Scientist: A lysine sits on a helix of our target, near a loop that leads into a strand. The protein is a UPF0033 domain-containing protein from Eubacteriales, and the sequence used is: MNRLDCFGDICPIPLLKMQNEIKHLNKGESFQMVVDHSCVIESIKENLKKSTLIYEIDEVLNGVWEITITKV

The starting binder, a nanobody, is: EVQLVESGGGLVQPGGSLTLSCAASGSIFSDLAMAWYRQAPGKKRELVAGISIDDDTEYMDSVKGRFTISRDNAKNSVYLQMNSLRAEDTAVYYCAANSFSPERSLYWGQGTLVTVSS

This is the structural model for those sequences.
């Protein structure tokens, strides 16, 4: 499973990295993103809102989130 | 907070059909993207089918043409119609929901067992 390191990246950079990774993701595959800005979380939710992609967001440290995205 | 309860699992012969149901409560159901996963004994949980808030659907290739995911917002339910069942479809099937609230992103049901055997 690929892991995108987005530490220190602010909007829109993590969203652009996510969208590029989704283009290369096969059905049933997942990847993770690591982000450290909360605006990124909301941006990702809004971008994925109408898609069939499934996501899980975990705050793994204070102010650090791990996002797992799975393509159906 | 979202609660998901699956039902409809059971024993069925190869070539048979089952309909799984997942009832959701505790959030606005129409704001939930829904999915079915399954976990066969000794295997990783895998995504089977998904349905978006706009009713767009996708399926893993091994079930496409045999399984149909649907939702009924009036009944707060999502369904998985499983046809032409095979032994390899034997698994515990889980309902999952993406919530767009700030507090929690993913919710799981407790699972329902489907056994396909002669």
């Amino acid at each position: 499973m690929n892991r995108l390191d987005c530490f220190g990246d602010i909007c829109p950079i993590p969203l652009l990295k996510m969208q590029n990774e989704i283009k290369h993701l096969n059905k049933g595959e997942s990847f993770q993103m690591v982000v450290d800005h909360s605006c990124v979380i909301e941006s990702i939710k809004e971008n994925l809102k109408k898609s069939t992609l499934i996501y899980e967001i975990d705050e793994v440290l204070n102010g650090v989130w791990e996002i797992t995205i799975t393509k159906v | 907070e979202v609660q998901l309860v699956e039902s409809g699992g059971g024993l069925v012969q190869p070539g048979g059909s089952l309909t799984l149901s997942c009832a959701a409560s505790g959030s606005i159901f129409s704001d939930l993207a829904m999915a079915w996963y399954r976990q066969a004994p000794g295997k990783k949980r895998e995504l089977v089918a998904g349905i978006s808030i706009d009713d767009d659907t996708e399926y893993m290739d091994s079930v496409k043409g045999r399984f149909t995911i649907s939702r009924d917002n009036a009944k707060n339910s999502v369904y998985l119609q499983m046809n032409s069942l095979r032994a390899e479809d034997t698994a515990v099937y889980y309902c999952a929901a993406n919530s767009f609230s700030p507090e929690r992103s993913l919710y799981w049901g407790q699972g329902t067992l489907v056994t396909v055997s002669s």

Numbering runs sequentially along each chain, without an antibody scheme. What kind of evidence do we have?

Colleague: Every structure and every effect on binding is a computed prediction, not a measurement.

Scientist: What does S101→D do in the binder's CDR3?

Colleague: Predicted binding is essentially unchanged, so the starting design stays. Neither version docks reliably enough to interpret.

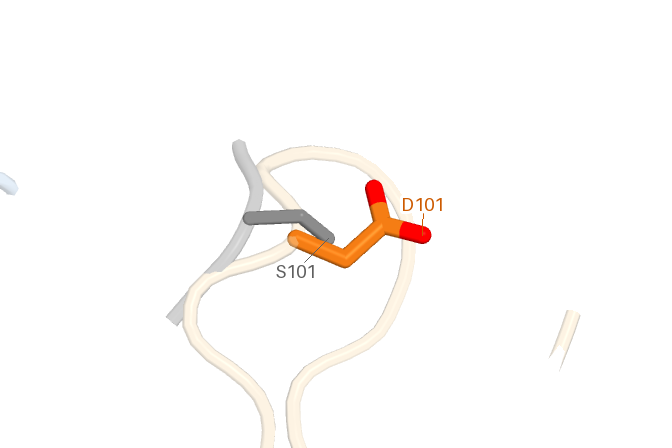
S101→D, with the old side chain gray and the new one orange; target residues, otherwise blue, are too distant to appear. The close-ups each come from a single predicted structure, whose polar contacts are dashed; the text counts only contacts that most of the models share.

Scientist: And N98→L, in the same loop?

Colleague: It is expected to hurt and is dropped. Both placements are uncertain, so contacts cannot explain why.

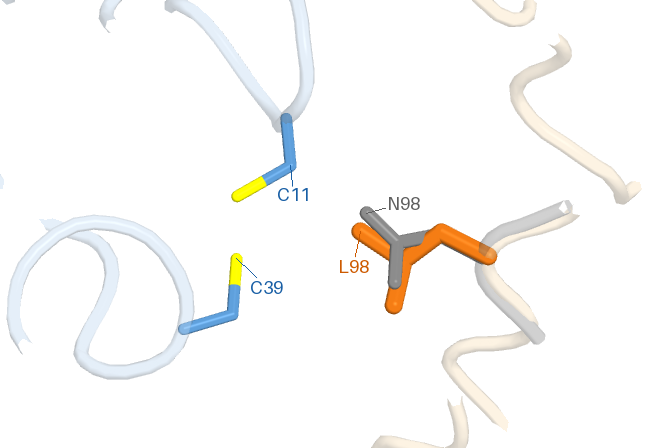
N98→L, with the old binder laid onto the new pose near target C11 and C39.

Scientist: What about M34→S in CDR1?

Colleague: This substitution is predicted to boost binding, giving a new best design so far. The nanobody now has a credible placement, with S34 grazing target I54. So light a contact suggests that the benefit comes from removing methionine's bulk, perhaps letting the loop settle differently.

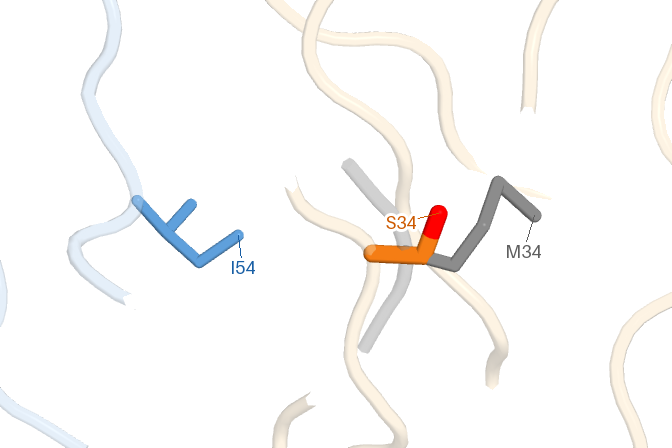
M34→S beside target I54.

Scientist: Building on S34, how does D56→Y/L106→V fare?

Colleague: The pair is predicted to diminish binding sharply and is discarded. Beforehand, D56 in CDR2 only brushes target T52, while L106 in CDR3 rests against target I54 and E56. Afterwards, the docking is uncertain. Shorter valine may fail to reach that strand, but either substitution could be responsible.

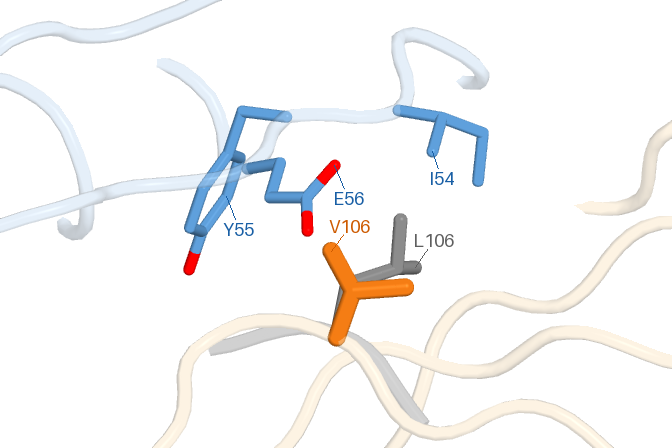
L106→V laid onto the earlier pose, with target I54, Y55 and E56.

Scientist: And L106→Y alone?

Colleague: It is expected to hurt badly, so leucine stays. Its packing against target I54 and E56 gives way to an unreliable placement. The spot probably suits leucine's size and shape better than a large, rigid ring.

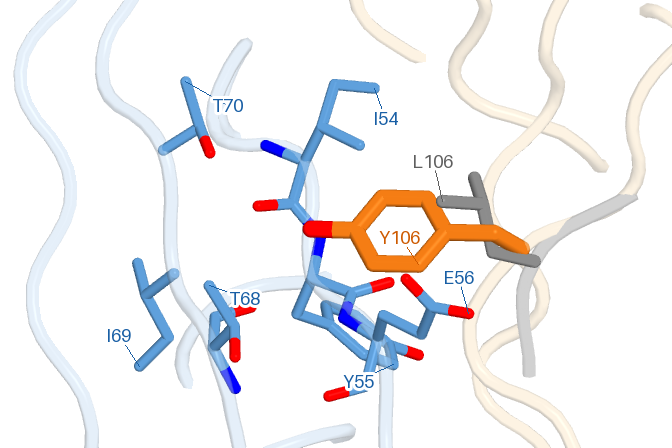
L106→Y laid onto the earlier pose, near target I54, E56 and T70.

Scientist: What happens with L32→F in CDR1?

Colleague: That candidate is predicted to diminish binding and is set aside. L32 lies against the target's helical lysine, K49, whereas the phenylalanine version finds no convincing position. The ring may be too bulky there.

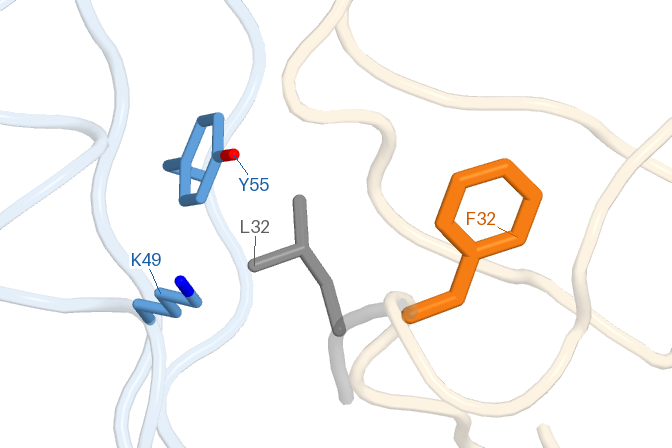
L32→F with target K49 and Y55.

Scientist: How about N98→H?

Colleague: It is expected to hurt considerably, and asparagine is retained. N98 lies against target Y55 and hydrogen-bonds to its backbone; with histidine, the complex is poorly defined. Histidine can form hydrogen bonds too, but a backbone partner offers little flexibility, and the ring probably cannot match the amide's geometry.

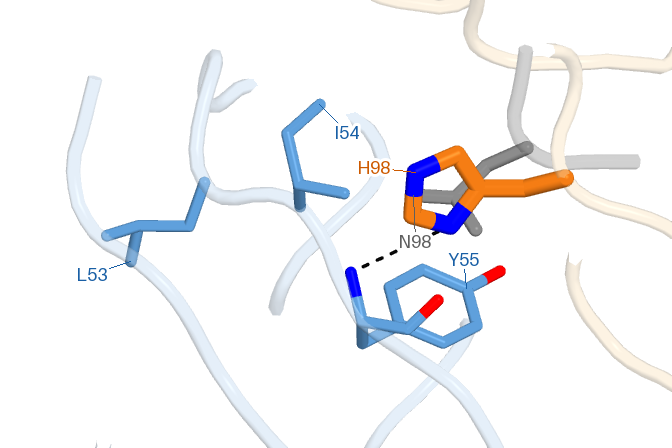
N98→H beside target L53, I54 and Y55.

Scientist: What comes of D54→E/F100→D?

Colleague: Together they are predicted to boost binding, and both enter the best design so far. In CDR2, D54 hardly reaches target K50, while E54, one methylene longer, lies against it and forms a salt bridge. In CDR3, F100's packing against target K49 is replaced by D100's faint contact with target K45. Acids plausibly suit this lysine-rich patch, though neither substitution can take the credit alone.

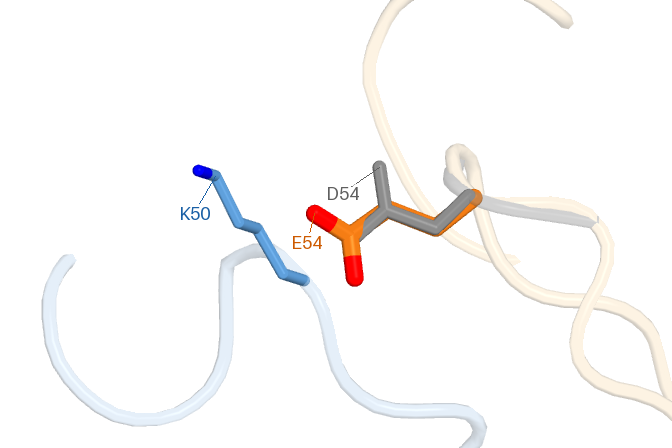
D54→E beside target K50.

Scientist: Does T57→A in CDR2 matter?

Colleague: Binding is predicted to stay about level, so threonine remains. Neither residue keeps a consistent contact with the target, which may explain the indifference.

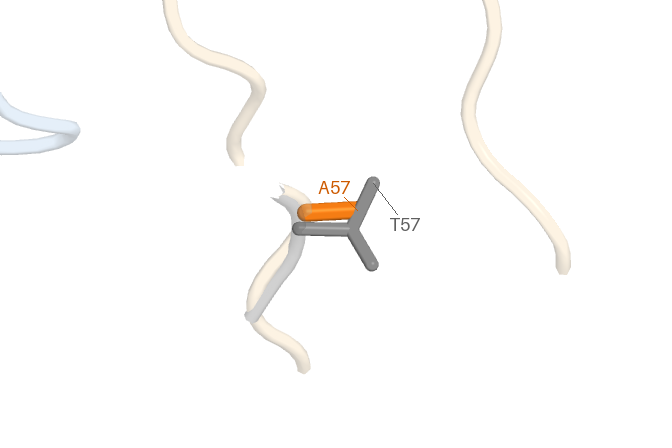
T57→A, with no target residue near enough to draw.

Scientist: And G50→L, also in CDR2?

Colleague: It is predicted to diminish binding greatly and is not kept. Glycine just skims target V72, while leucine presses against target T52, L53, I54 and V72. However, binder A33 and S52 lose their packing against target T52, and binder A35 loses target I54. Leucine seems to act as a wedge, gaining contacts at its neighbours' expense.

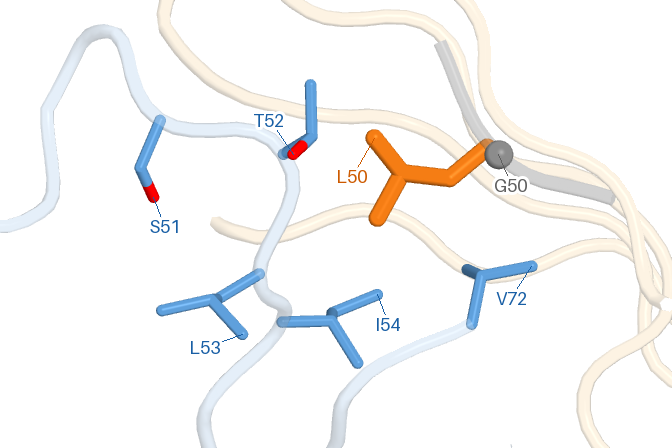
G50→L among target S51, T52, L53, I54 and V72.

Scientist: What about I53→L/S105→I?

Colleague: This candidate is expected to hurt severely and is dropped. Binder I53 normally leans on target K50, while S105 fits against target Y55 and I57 and hydrogen-bonds to the I57 backbone. The variant has no dependable placement. Isoleucine might crowd the strand, or leucine's different branching might fit poorly against the lysine.

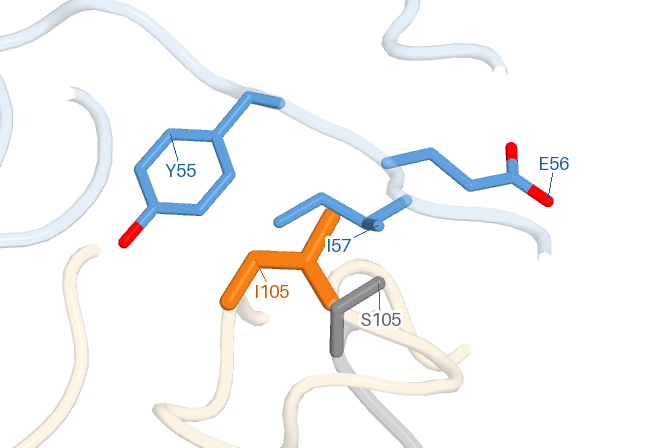
S105→I with target Y55, E56 and I57.

Scientist: How does L32→G fare?

Colleague: It is predicted to boost binding strongly and joins the best design so far. Glycine keeps only a trace of leucine's contact with target K49, but other binder residues engage that lysine: D31 makes a backbone hydrogen bond, I53 packs against it, and D100 forms a salt bridge. Binder N98 does lose its packing against target I54. Removing the side chain apparently makes room for better partners around K49, which also fits phenylalanine's poor showing.

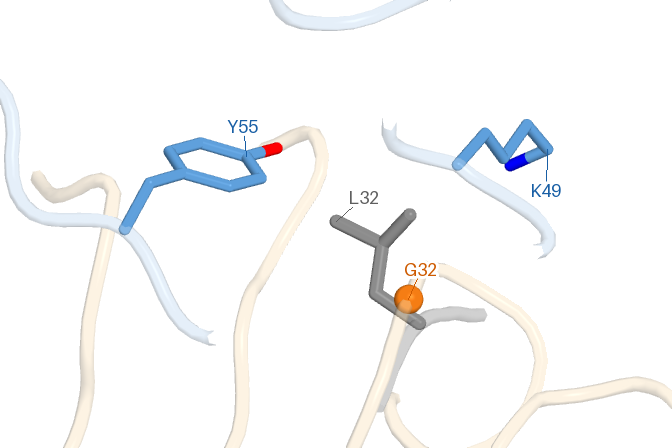
L32→G with target K49 and Y55.

Scientist: With G32 in place, what does D31→I/D100→E do?

Colleague: It is expected to hurt a great deal, so both aspartates stay. I31 loses the backbone hydrogen bond to target K49 and has no lasting contact, while E100 merely brushes that lysine, without the salt bridge. Keeping the charge may not suffice when reach changes, although the substitution at 31 could also disturb the arrangement.

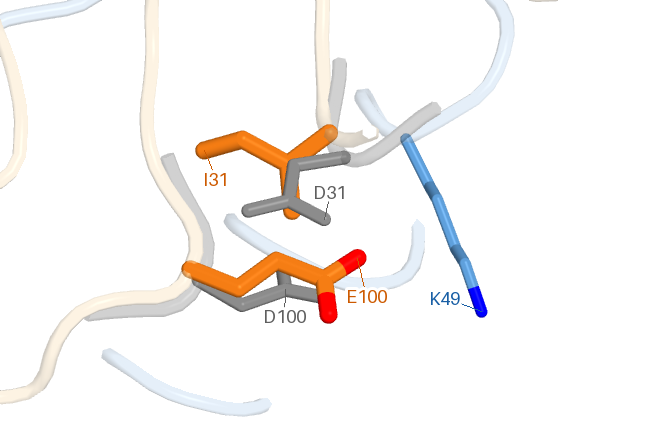
D31→I/D100→E around target K49.

Scientist: And G32→F?

Colleague: Phenylalanine is predicted to diminish binding steeply, and glycine stays. A faint contact with target K49 becomes a faint one with target Y55, while binder D31 and D100 lose their hydrogen bond and salt bridge to K49. This supports the idea that position 32 serves best by leaving space.

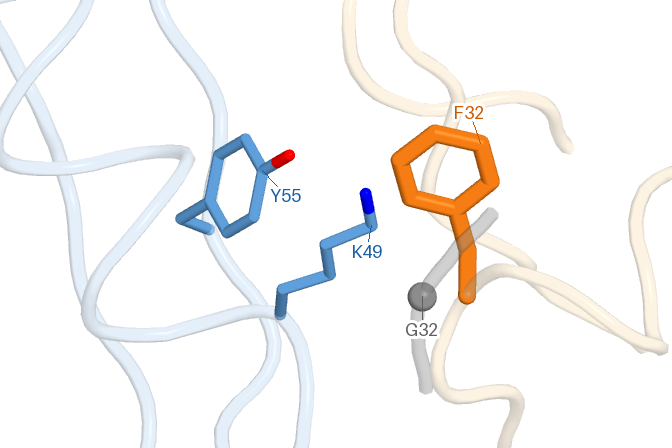
G32→F with target K49 and Y55.

Scientist: What is the outlook for E54→R/S105→D?

Colleague: The pair is expected to hurt and is not adopted. R54 still lies against target K50, but the salt bridge becomes a close meeting of positive charges. D105 keeps the hydrogen bond to the target's I57 backbone, with packing shifting from Y55 and I57 to E56 and I57. Binder S52 also gains contact with target S51. Repulsion at K50 is a plausible cause, though placing an acid beside target E56 may contribute.

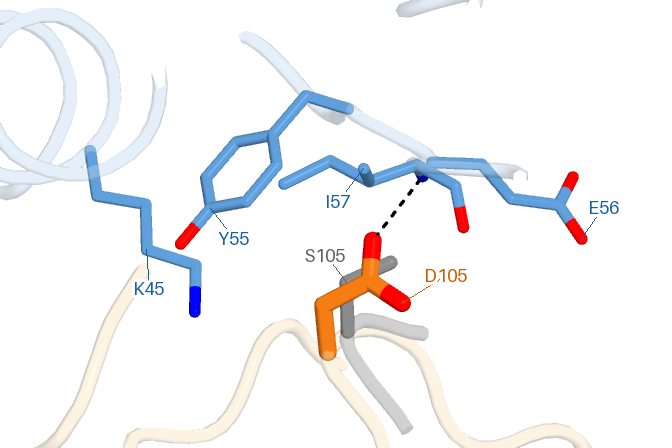
S105→D with target K45, Y55, E56 and I57.

Scientist: How about S52→W/E54→S?

Colleague: That candidate is predicted to diminish binding drastically and is discarded. S52's packing against target T52 and E54's salt bridge with target K50 give way to uncertain docking. Tryptophan may overfill a tight spot, and serine has no charge to offer the lysine, but their effects cannot be separated.

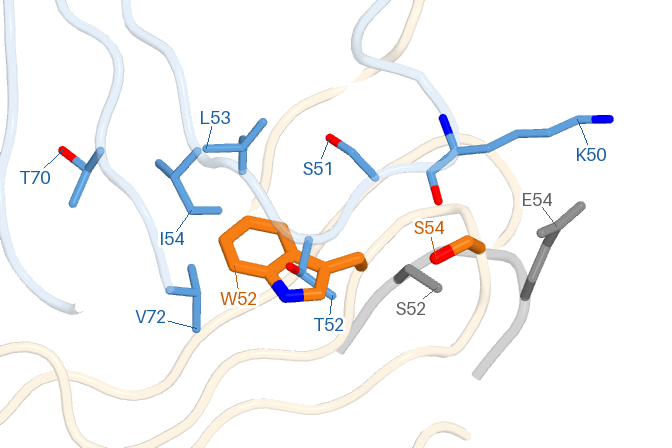
S52→W/E54→S laid onto the earlier pose, near target K50, T52 and V72.

Scientist: What does S30→G/S34→D do?

Colleague: It is expected to hurt heavily, so both serines remain. Their light contacts, S30 with target K49 and S34 with target I54, disappear. So do the bonds from binder D31 and D100 to K49. Added flexibility or a poorly accommodated charge may reshape CDR1.

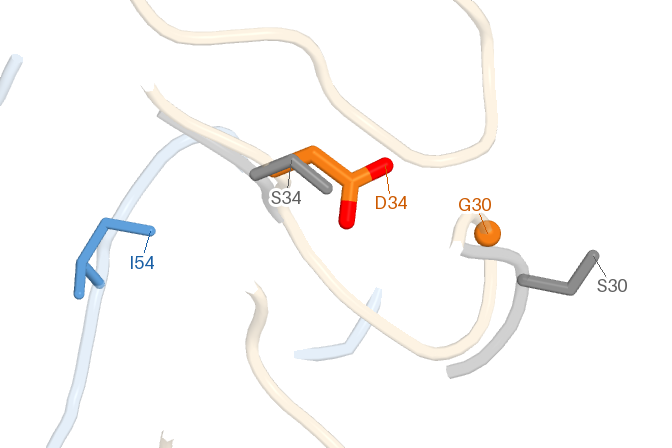
S30→G/S34→D with target I54.

Scientist: And D31→E/N98→L?

Colleague: This pair is predicted to diminish binding greatly and is dropped. D31's backbone hydrogen bond with target K49 and N98's bond to the target's Y55 backbone give way to an unresolved placement. Leucine's side chain cannot hydrogen-bond, and it is also unfavourable in the starting design, but glutamate may share the blame.

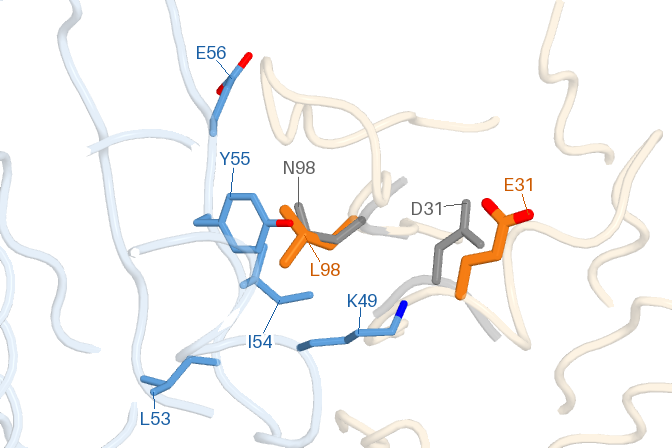
D31→E/N98→L laid onto the earlier pose, near target K49, I54 and Y55.

Scientist: Which design comes out best overall?

Colleague: The one carrying L32→G/M34→S/D54→E/F100→D, which is predicted to bind far better than the start and has a confidently modelled interface. Its sequence is: EVQLVESGGGLVQPGGSLTLSCAASGSIFSDGASAWYRQAPGKKRELVAGISIEDDTEYMDSVKGRFTISRDNAKNSVYLQMNSLRAEDTAVYYCAANSDSPERSLYWGQGTLVTVSS

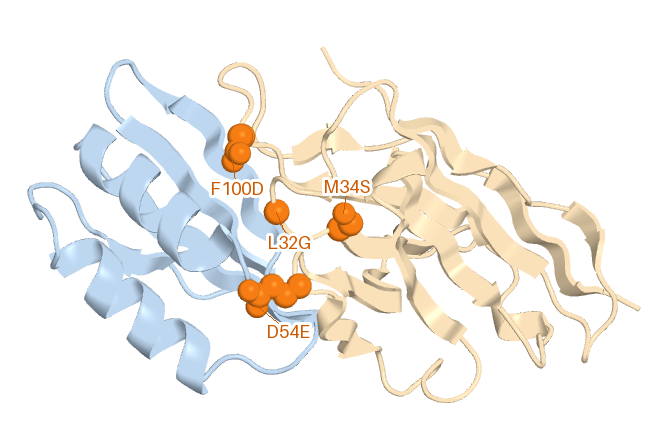
The whole final complex, with the target pale blue, the binder pale orange and the side chains that differ from the start as orange spheres.

Scientist: So what does this target want from a binder?

Colleague: The predictions favor acidic partners for target K49 and K50, with room to approach. On the binder, that means aspartate at 100 and glutamate at 54 for salt bridges, D31 for a backbone hydrogen bond, and I53 against both lysines. Glycine at 32 and serine at 34 appear to help by being small.

Along the target's strand, they favor compact polar residues, N98 and S105, bonding to the backbone of Y55 and I57, with binder L106 against target I54 and E56. Small binder residues A33, S52 and A35 fit against target T52 and I54, with G50 leaving space. Further out, binder L47 and E58 meet target V72, and Y59, M60 and D61 engage target K27 despite the like charge of binder K64 nearby; no candidate tests those positions.

The predictions argue against bulk at binder positions 32 and 50 and against replacing N98 or L106. Less certainly, because the evidence comes from paired substitutions, they also disfavor a large residue at 52 and losing the negative charge at 54.